# Designing a minibinder against FliW

The chemical problem on the flagellar assembly factor FliW from Bacillota is one of mixed surfaces. The site combines hydrophobic side chains on strands with loops carrying acidic and polar groups. A binder has to cover the former while leaving the latter access to water or to hydrogen-bonding partners. The binder here is a largely helical, 90-residue miniprotein.

Target sequence: MEVISMKSDRQGSNKLSFPWGIPGLEDYRQFTLTLLEADSPYYCLRSTDRPEIGLLLVNPFVLFRDYEFDLAEEVVAQLKIADQGQVAVLCAVNTSRGLDLATVNLLAPIVINTQNFLAKQVILNDRRYSLRAPLKINRGVDREVG

Starting binder: EKTYEELAEKYGLEYDSKLEKKLKKIKEFNPDLSNEEVIFIAFLVLTNKDPKRRRRPEKFKESLKKILEKYDEFEKSSGYFAGPFFIFSQ

Modelled complex:
Amino acid sequence: MEVISMKSDRQGSNKLSFPWGIPGLEDYRQFTLTLLEADSPYYCLRSTDRPEIGLLLVNPFVLFRDYEFDLAEEVVAQLKIADQGQVAVLCAVNTSRGLDLATVNLLAPIVINTQNFLAKQVILNDRRYSLRAPLKINRGVDREVG
Amino acid sequence: EKTYEELAEKYGLEYDSKLEKKLKKIKEFNPDLSNEEVIFIAFLVLTNKDPKRRRRPEKFKESLKKILEKYDEFEKSSGYFAGPFFIFSQ
Repeated sequence: MEVISMKSDRQGSNKLSFPWGIPGLEDYRQFTLTLLEADSPYYCLRSTDRPEIGLLLVNPFVLFRDYEFDLAEEVVAQLKIADQGQVAVLCAVNTSRGLDLATVNLLAPIVINTQNFLAKQVILNDRRYSLRAPLKINRGVDREVG
Repeated sequence: EKTYEELAEKYGLEYDSKLEKKLKKIKEFNPDLSNEEVIFIAFLVLTNKDPKRRRRPEKFKESLKKILEKYDEFEKSSGYFAGPFFIFSQ
């Protein structure tokens, strides 16, 4: 049992609920999260209702060493987070201007409770984090936008 | 159905007591999930903040390029995928 199932098995998918929606995609509340490649920091988040609608996401902690933030208590309560081991964080990647100009939205991480599958895009009140942080595919000395 | 050990290898996870404990906990709270679904959840949460997983973006450049080619074509055909839909509402 392998052929078609092999892609399904390798991708491993989980359904996520966004009760507050995603800004700009508020009509869609249910998504499937898949890993785009084995042992990769990249994920695809696709609407279950319209799979052509979705986001490319990345694990920000593997790419941005100093990235960290505290969850507001309101968010902890909304997502019913009881333990830090339940939490995963992913950030949207914007590739509309090509790979060399790809950016990561560090200002508005997607926070996931992996025990109950609730998720929310949280907009941080922190000017240190850019909506368009360079993905830095080629190492260079680029000034970050603040 | 594949075993957790086989799936851990596919996901690049070391099959040790830490992973076993996490898998059992996930399965206890979610008895209806398949082994693949359980291992995916474990992968997501265990690798998310793991300092051993720090990577440079260039390691995945070719894989990301292939994904972006599919992604760009899909976005053009749908009109709804990616970027402009989640930017900033502060």

All structures and binding changes are computed, not measured, and each outcome reflects how a prediction rates that variant's interface. Swaps are always in the binder, and each variant is built on and compared with the template, the best design so far.

## 1. Lys10→Gln, Asn30→Met, Gly83→Gln

The modelled interface deteriorates sharply, and the starting design remains the template. In that design, binder Asn30 rests against target Phe117, while Lys10 and Gly83 only graze target Ala38 and Asn94. The variant has no reliable placement, and these modest contacts do not explain so large a loss.

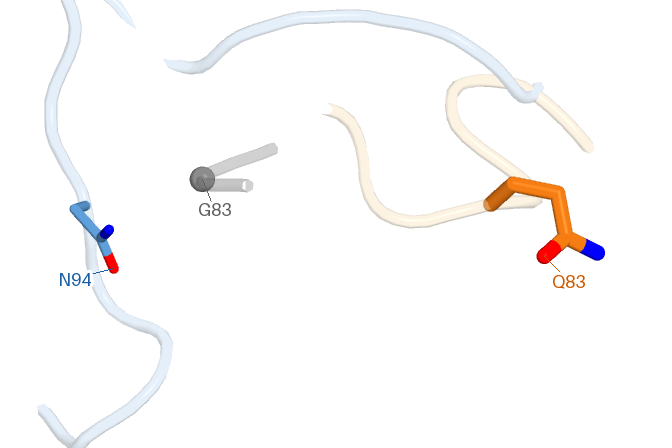
Gly83→Gln near target Asn94, overlaid on the template pose, with the old residue gray, the new one orange and target residues blue. Only one of the repeated predictions is pictured each time, with dashes for its possible hydrogen bonds; the text goes by what most predictions agree on, which may be fewer bonds.

## 2. Tyr11→Gly, Glu58→Asp

This pair comes out behind in the prediction and is dropped. Binder Tyr11 covers target Leu35, whereas glycine merely brushes target Asp39. Position 58 stays marginal near target Ile137. The binder shifts and loses its hydrogen bond to target Asn138. Removing the ring may cost hydrophobic cover, and glycine may also loosen the first helix.

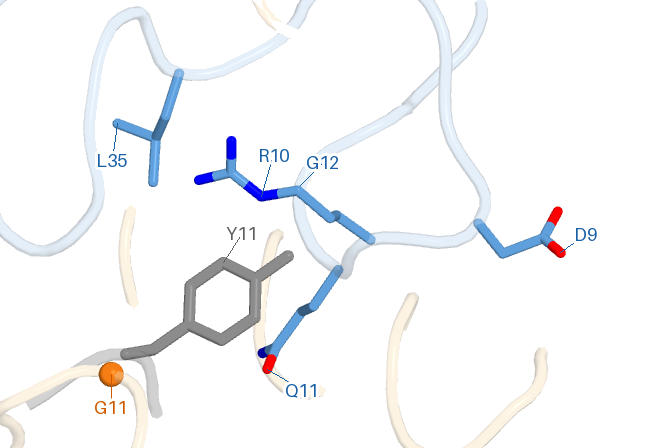
Tyr11→Gly with target Arg10, Gln11 and Leu35.

## 3. Leu44→Val, Arg53→Phe, Tyr71→Gly

These swaps are predicted to destabilize the complex severely, so the template stands. They alter the binder's Leu44, nestled against target Tyr43, Ala88 and Thr114; Arg53, paired with target Asp39; and Tyr71, lying on target Leu56. No dependable pose emerges. Valine and glycine both offer less hydrophobic surface, but the blame cannot be divided.

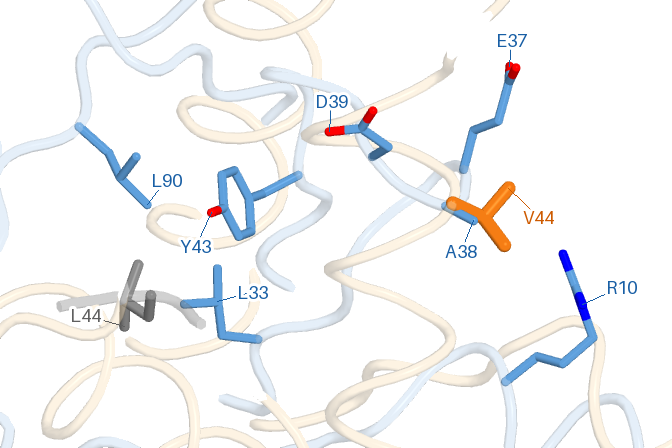
Leu44→Val overlaid on the template pose, with target Leu33, Tyr43 and Leu90.

## 4. Phe40→Gln, Arg56→Asp

The prediction is essentially unchanged, and the template is retained. Binder Phe40 spans target Asn14, Leu33, Thr34, Leu35 and Tyr43, a patch that glutamine only skims. Position 56 has no lasting contact either way. The pose shifts, bringing binder Leu44 against target Leu90 and Phe60 against target Val62, which may offset the missing ring.

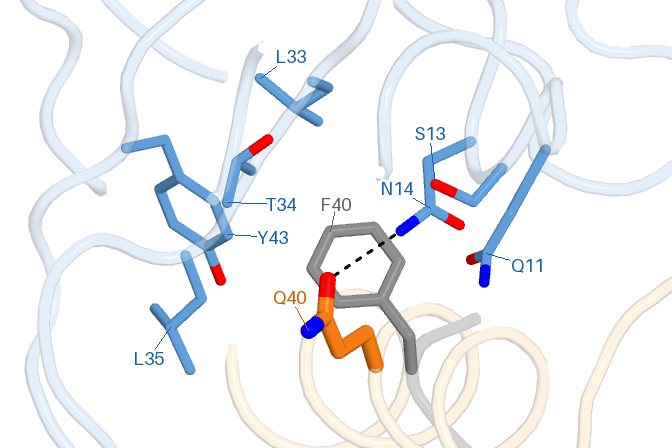
Phe40→Gln with target Asn14, Leu33, Leu35 and Tyr43.

## 5. Glu37→Leu, Arg53→Val, Leu64→Ala

The variant falls far behind in the prediction and is discarded. Binder Leu37 reaches target Asn14, Lys15 and Phe117, where glutamate only grazed Ser13. Position 53 trades its salt bridge for contact with target Val62. Shortening binder Leu64 keeps target Tyr42 but gives up Leu56 and Leu99, and the shifted binder loses much of its Phe40 packing. The new contacts apparently cannot replace the old.

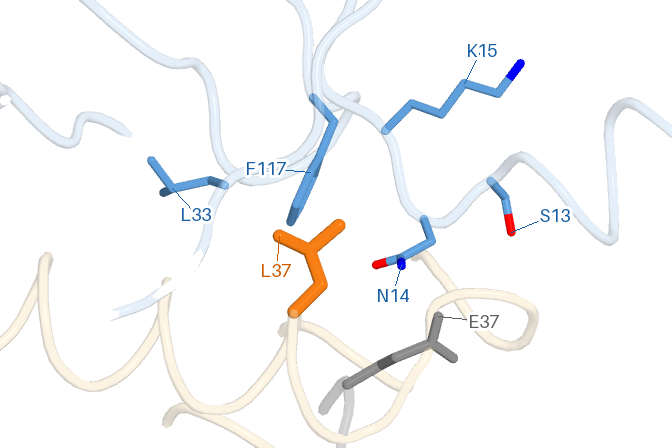
Glu37→Leu with target Asn14, Lys15 and Phe117.

## 6. Lys61→Phe, Leu68→Glu

Predicted binding diminishes steeply, and neither swap is kept. In the template's fourth helix, Lys61 touches target Ile137 and hydrogen-bonds to Asn138, while Leu68 sits against target Thr95 and Leu99. The variant cannot be placed with confidence. A carboxylate beside target Leu99 is a plausible liability, since burying a charge costs it its hydration.

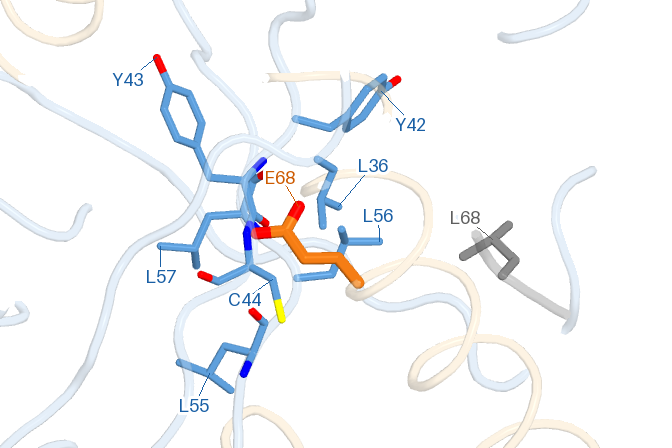
Leu68→Glu overlaid on the template pose, with target Leu36, Tyr42 and Leu56.

## 7. Phe40→Leu, Leu44→Thr

The modelled interface deteriorates badly, leaving the template in place. These binder residues lie one turn apart in the third helix and both meet target Tyr43. With both reduced, the pose becomes uncertain. Because variant 4 tolerates losing Phe40, suspicion falls more on the short, polar threonine at 44.

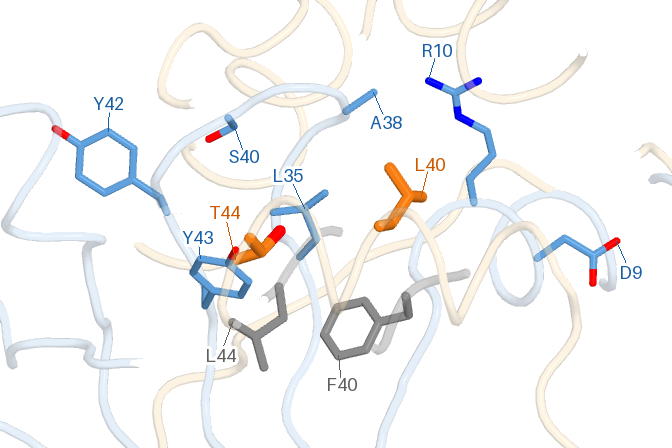
Phe40→Leu and Leu44→Thr overlaid on the template pose, with target Leu35 and Tyr43.

## 8. Lys49→Ile, Arg54→Leu

A large destabilization is predicted, and the pair is set aside. In the loop after the third helix, binder Lys49 lies along target Phe61 and hydrogen-bonds to the target Val87 backbone. Binder Arg54 sits near the like-charged target Arg65. Removing that repulsion might seem helpful, but the variant finds no convincing pose, perhaps because isoleucine cannot supply lysine's side-chain hydrogen bond.

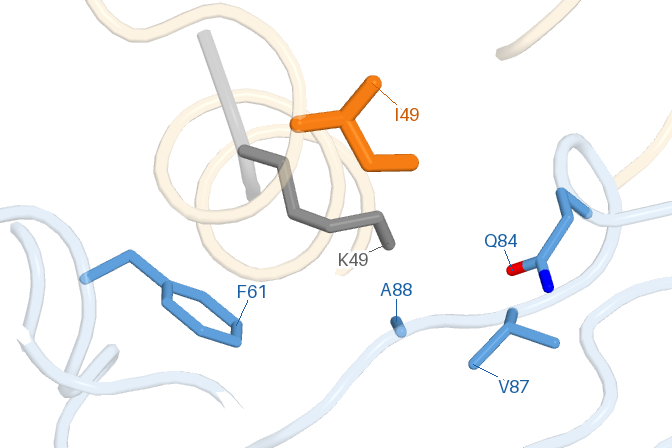
Lys49→Ile overlaid on the template pose, with target Phe61 and Val87.

## 9. Glu36→Asp, Asn48→His

This combination comes out far behind in the prediction and is not adopted. Binder Glu36 has no persistent partner. Asn48, however, hydrogen-bonds to target Asn59 and the Val89 backbone while fitting against Phe61 and Ala88. No trustworthy pose remains, possibly because histidine's ring cannot reproduce the geometry of the compact amide.

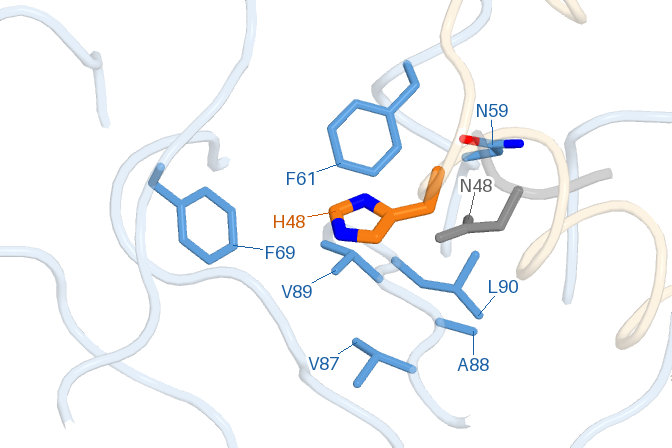
Asn48→His overlaid on the template pose, with target Asn59, Phe61 and Val89.

## 10. Asn30→Phe, Ile41→Leu, Arg54→Gln

The swaps are predicted to diminish binding greatly, and the template holds. Binder Asn30 and Ile41 both touch target Phe117, while Arg54 neighbours target Arg65. The variant's placement is unresolved. Crowding around target Phe117 is conceivable, but the contacts do not identify a cause.

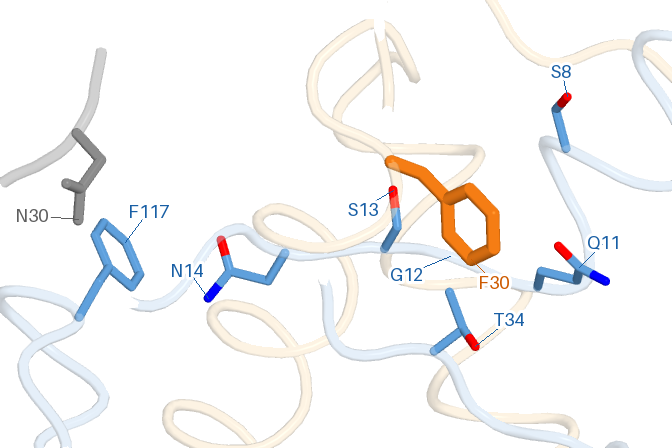
Asn30→Phe overlaid on the template pose, with target Asn14 and Phe117.

## 11. Lys25→Glu, Phe60→Tyr

The modelled interface improves, and this variant becomes the template. Binder position 25 makes no steady contact before or after. Phe60 lies along target Asp39 through Tyr42, whereas Tyr60 meets Pro41, Val62 and Leu63 and hydrogen-bonds through its backbone to target Tyr42. Binder Leu44 also gains target Leu90, and Ile67 gains target Glu37 and Tyr42. Better seating of these helices may explain the gain, though neither swap is isolated.

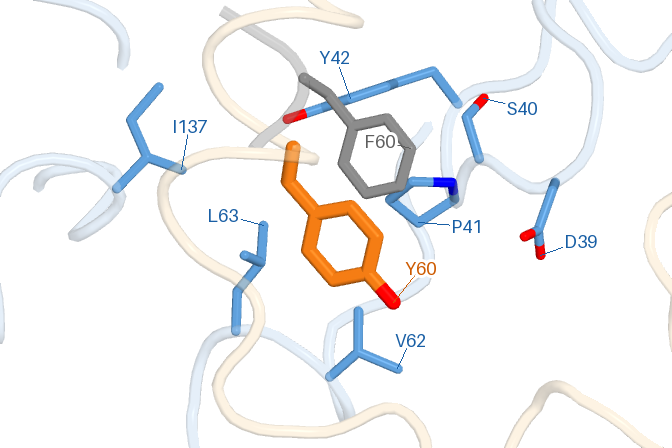
Phe60→Tyr with target Pro41, Tyr42, Val62 and Leu63.

## 12. Ala82→Ser, Phe85→Thr

The predicted interface holds about level, so the template stays. In the fifth helix, binder position 82 loses a backbone hydrogen bond to target Gln121, and position 85 leaves target Leu25 to graze Glu52. The pose shifts, and binder Phe74 lets go of target Leu36 and Cys44. These contacts seem dispensable in this setting.

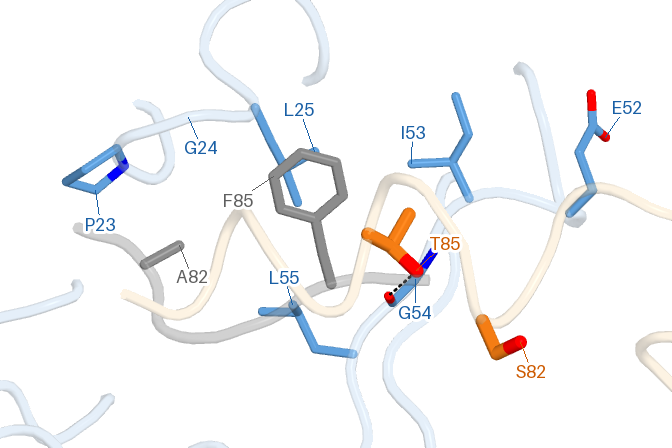
Phe85→Thr and Ala82→Ser with target Leu25, Glu52 and Ile53.

## 13. Asn48→Phe, Tyr60→Trp, Phe74→His

The complex is predicted to be strongly destabilized, and the swaps are dropped. They alter binder Asn48 at target Asn59 and Val89, Tyr60 at target Pro41 and Val62, and Phe74 at target Leu36, Cys44 and Leu56. No credible pose results. As in variant 9, a ring at 48 may disrupt the amide's hydrogen bonds, although the other swaps could contribute.

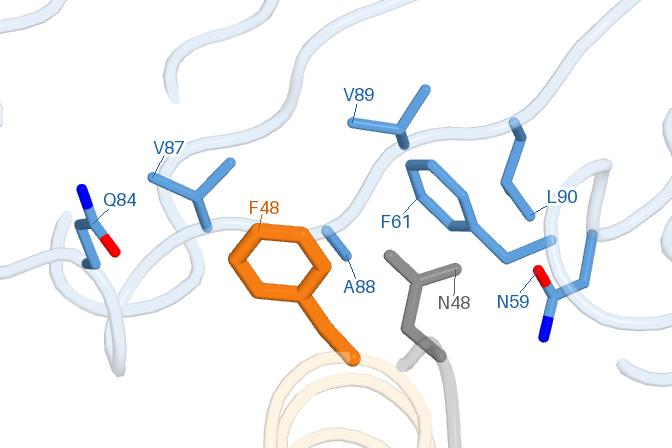
Asn48→Phe overlaid on the template pose, with target Asn59, Phe61 and Val89.

## 14. Tyr11→Phe, Leu44→Asn, Phe88→Ile

The prediction puts this variant far behind, and the template is unchanged. Binder Asn44 hydrogen-bonds to target Asn59 and the Val89 backbone but abandons leucine's contacts with target Leu33, Tyr43, Leu90 and Thr114. In the shifted pose, binder position 11 moves from target Leu35 to Ala38 and Asp39, and position 88 keeps target Glu52 but loses Arg46. Together with variants 3 and 7, this suggests that position 44 needs leucine's hydrophobic reach.

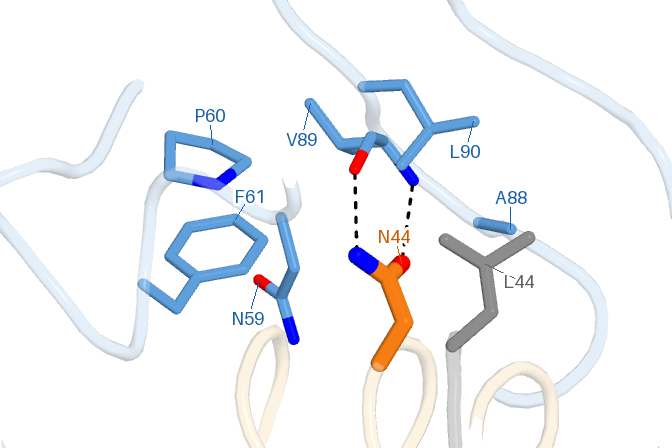
Leu44→Asn with target Asn59, Val89 and Leu90, the old binder overlaid on the new pose.

## 15. Phe43→Tyr, Asp72→Pro, Ala82→Phe

This set is predicted to boost binding and is carried forward as the template. Binder Tyr43 preserves the ring's contacts with target Leu35, Asp39 and Tyr43 and adds a hydrogen bond to the target Ser40 backbone. Neither Pro72 nor Phe82 has a steady partner, and binder Arg54 gains target Phe61. A hydroxyl added without sacrificing the ring is an appealing explanation, though proline could also help by stiffening its loop.

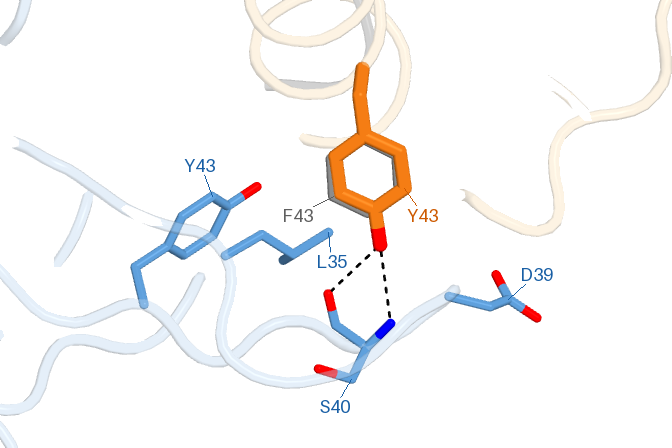
Phe43→Tyr with target Leu35, Asp39, Ser40 and Tyr43.

## 16. Tyr60→Phe, Tyr80→Phe

Removing both hydroxyls makes no appreciable difference to the prediction, and the template keeps its tyrosines. Binder Phe60 retains target Pro41 and Val62 and the backbone hydrogen bond to target Tyr42. Position 80 loses only a glancing contact with target Ile53. The ring at 60 therefore seems to matter more than its hydroxyl, which cautions against crediting that group in variant 11.

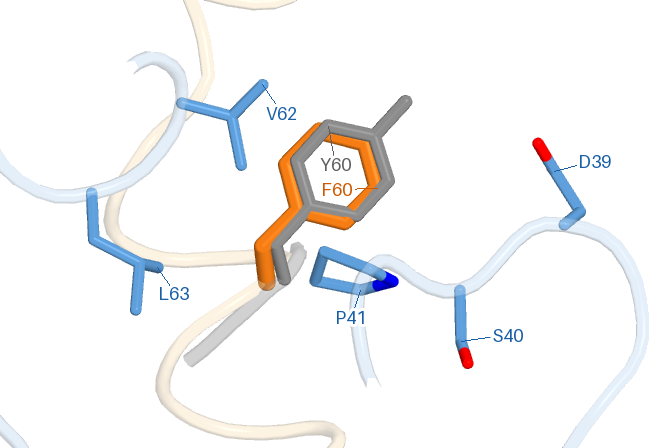
Tyr60→Phe with target Pro41, Val62 and Leu63.

## 17. Leu64→Val, Phe74→Trp, Phe85→Asn

The modelled interface deteriorates, so these swaps are left behind. Binder Trp74 extends to target Arg46, Gly54 and Leu55 but loses Leu36, and its hydrogen bond moves from target Thr95 to Glu52. Binder Val64 keeps target Tyr42 and Leu99 but also loses Thr95, while position 85 remains unengaged. The pose shifts, breaking binder Tyr11's backbone bond with target Asp39. The wider reach may come at the expense of fit elsewhere.

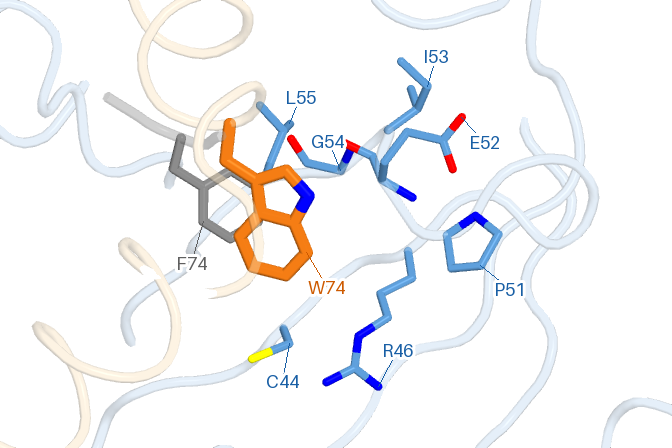
Phe74→Trp with target Cys44, Arg46, Glu52 and Leu55, the old binder overlaid on the new pose.

## 18. Arg53→Leu, Tyr60→Lys

Binding is predicted to diminish heavily, and the template stands. Binder Leu53 loses arginine's salt bridge with target Asp39. Lys60 only brushes that aspartate, and in the shifted pose it gives up target Pro41, Val62 and the backbone bond to Tyr42. A flexible, charged chain is probably a poor substitute for a ring on this hydrophobic patch.

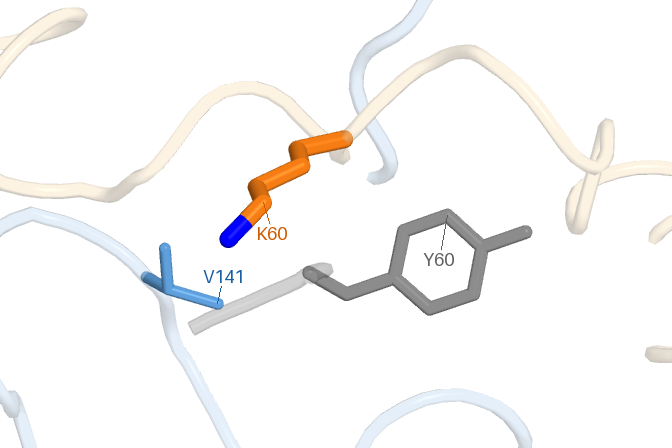
Tyr60→Lys with target Val141, the old binder overlaid on the new pose.

## 19. Phe29→Asn, Arg53→Tyr, Lys61→Leu

The variant comes out ahead in the prediction and becomes the template. Binder position 29 largely withdraws from target Gln115, and position 61 moves from target Ile137 to Lys136. Tyr53 has no steady partner, but as the pose shifts, binder Arg55 forms a salt bridge with target Asp39 and Val45 gains target Thr114. No single swap can take the credit. Arg53 is evidently replaceable, so losing its salt bridge is unlikely to explain variants 3, 5 and 18 by itself.

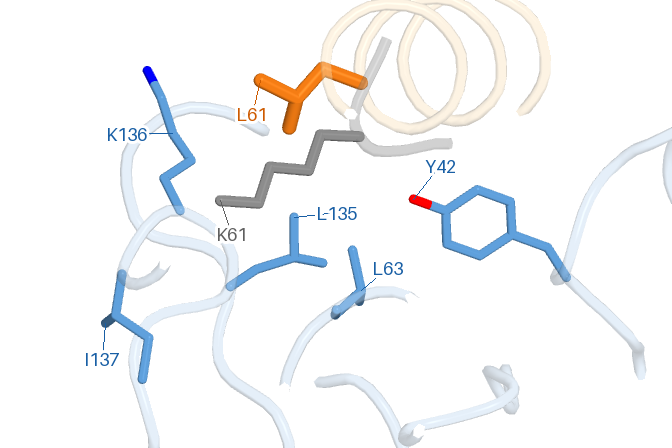
Lys61→Leu with target Leu135, Lys136 and Ile137.

## What the predictions favor at this site

The best design is variant 19, which accumulates the swaps of variants 11, 15 and 19. Its interface is confidently modelled and comes out far ahead of the starting design in the prediction.

Final binder: EKTYEELAEKYGLEYDSKLEKKLKEIKENNPDLSNEEVIFIAYLVLTNKDPKYRRRPEKYLESLKKILEKYPEFEKSSGYFFGPFFIFSQ

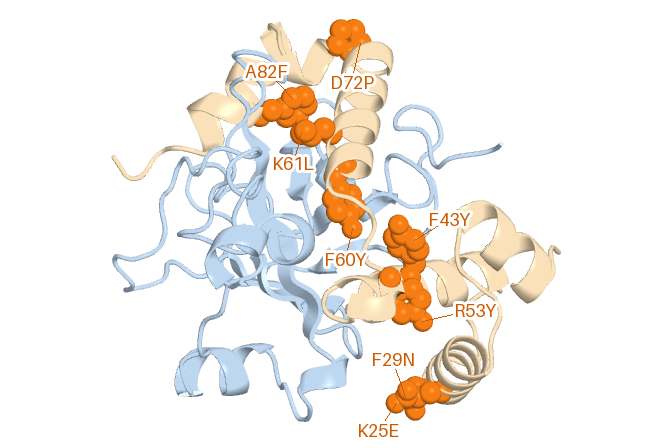
The final complex, with the target pale blue, the binder pale orange and side chains that differ from the start as orange spheres.

The predictions favor a third helix that joins hydrophobic cover to backbone hydrogen bonds. On the binder, Leu44 fits against target Tyr43, Ala88 and Leu90, Tyr43 reaches the target Ser40 backbone, and the small amide of Asn48 engages target Asn59 and Val89. Binder Lys49 extends this network to target Val87. Binder Phe40 makes broad contact, yet glutamine is tolerated there in one variant.

The fourth helix and its following loop supply more hydrophobic cover: phenylalanine or tyrosine at 60 for target Pro41 and Val62, leucines at 64 and 68 for target Leu99, and Phe74 for target Leu36, Cys44 and Leu56. Basic residues complement the acidic loop, with binder Arg55 and Lys59 meeting target Asp39 and binder Lys66 meeting target Glu37.

Although these lessons rest on combined swaps, the predictions argue against shorter or polar residues at binder position 44, rings at 48, shorter side chains at 64, and charges at 60 or 68.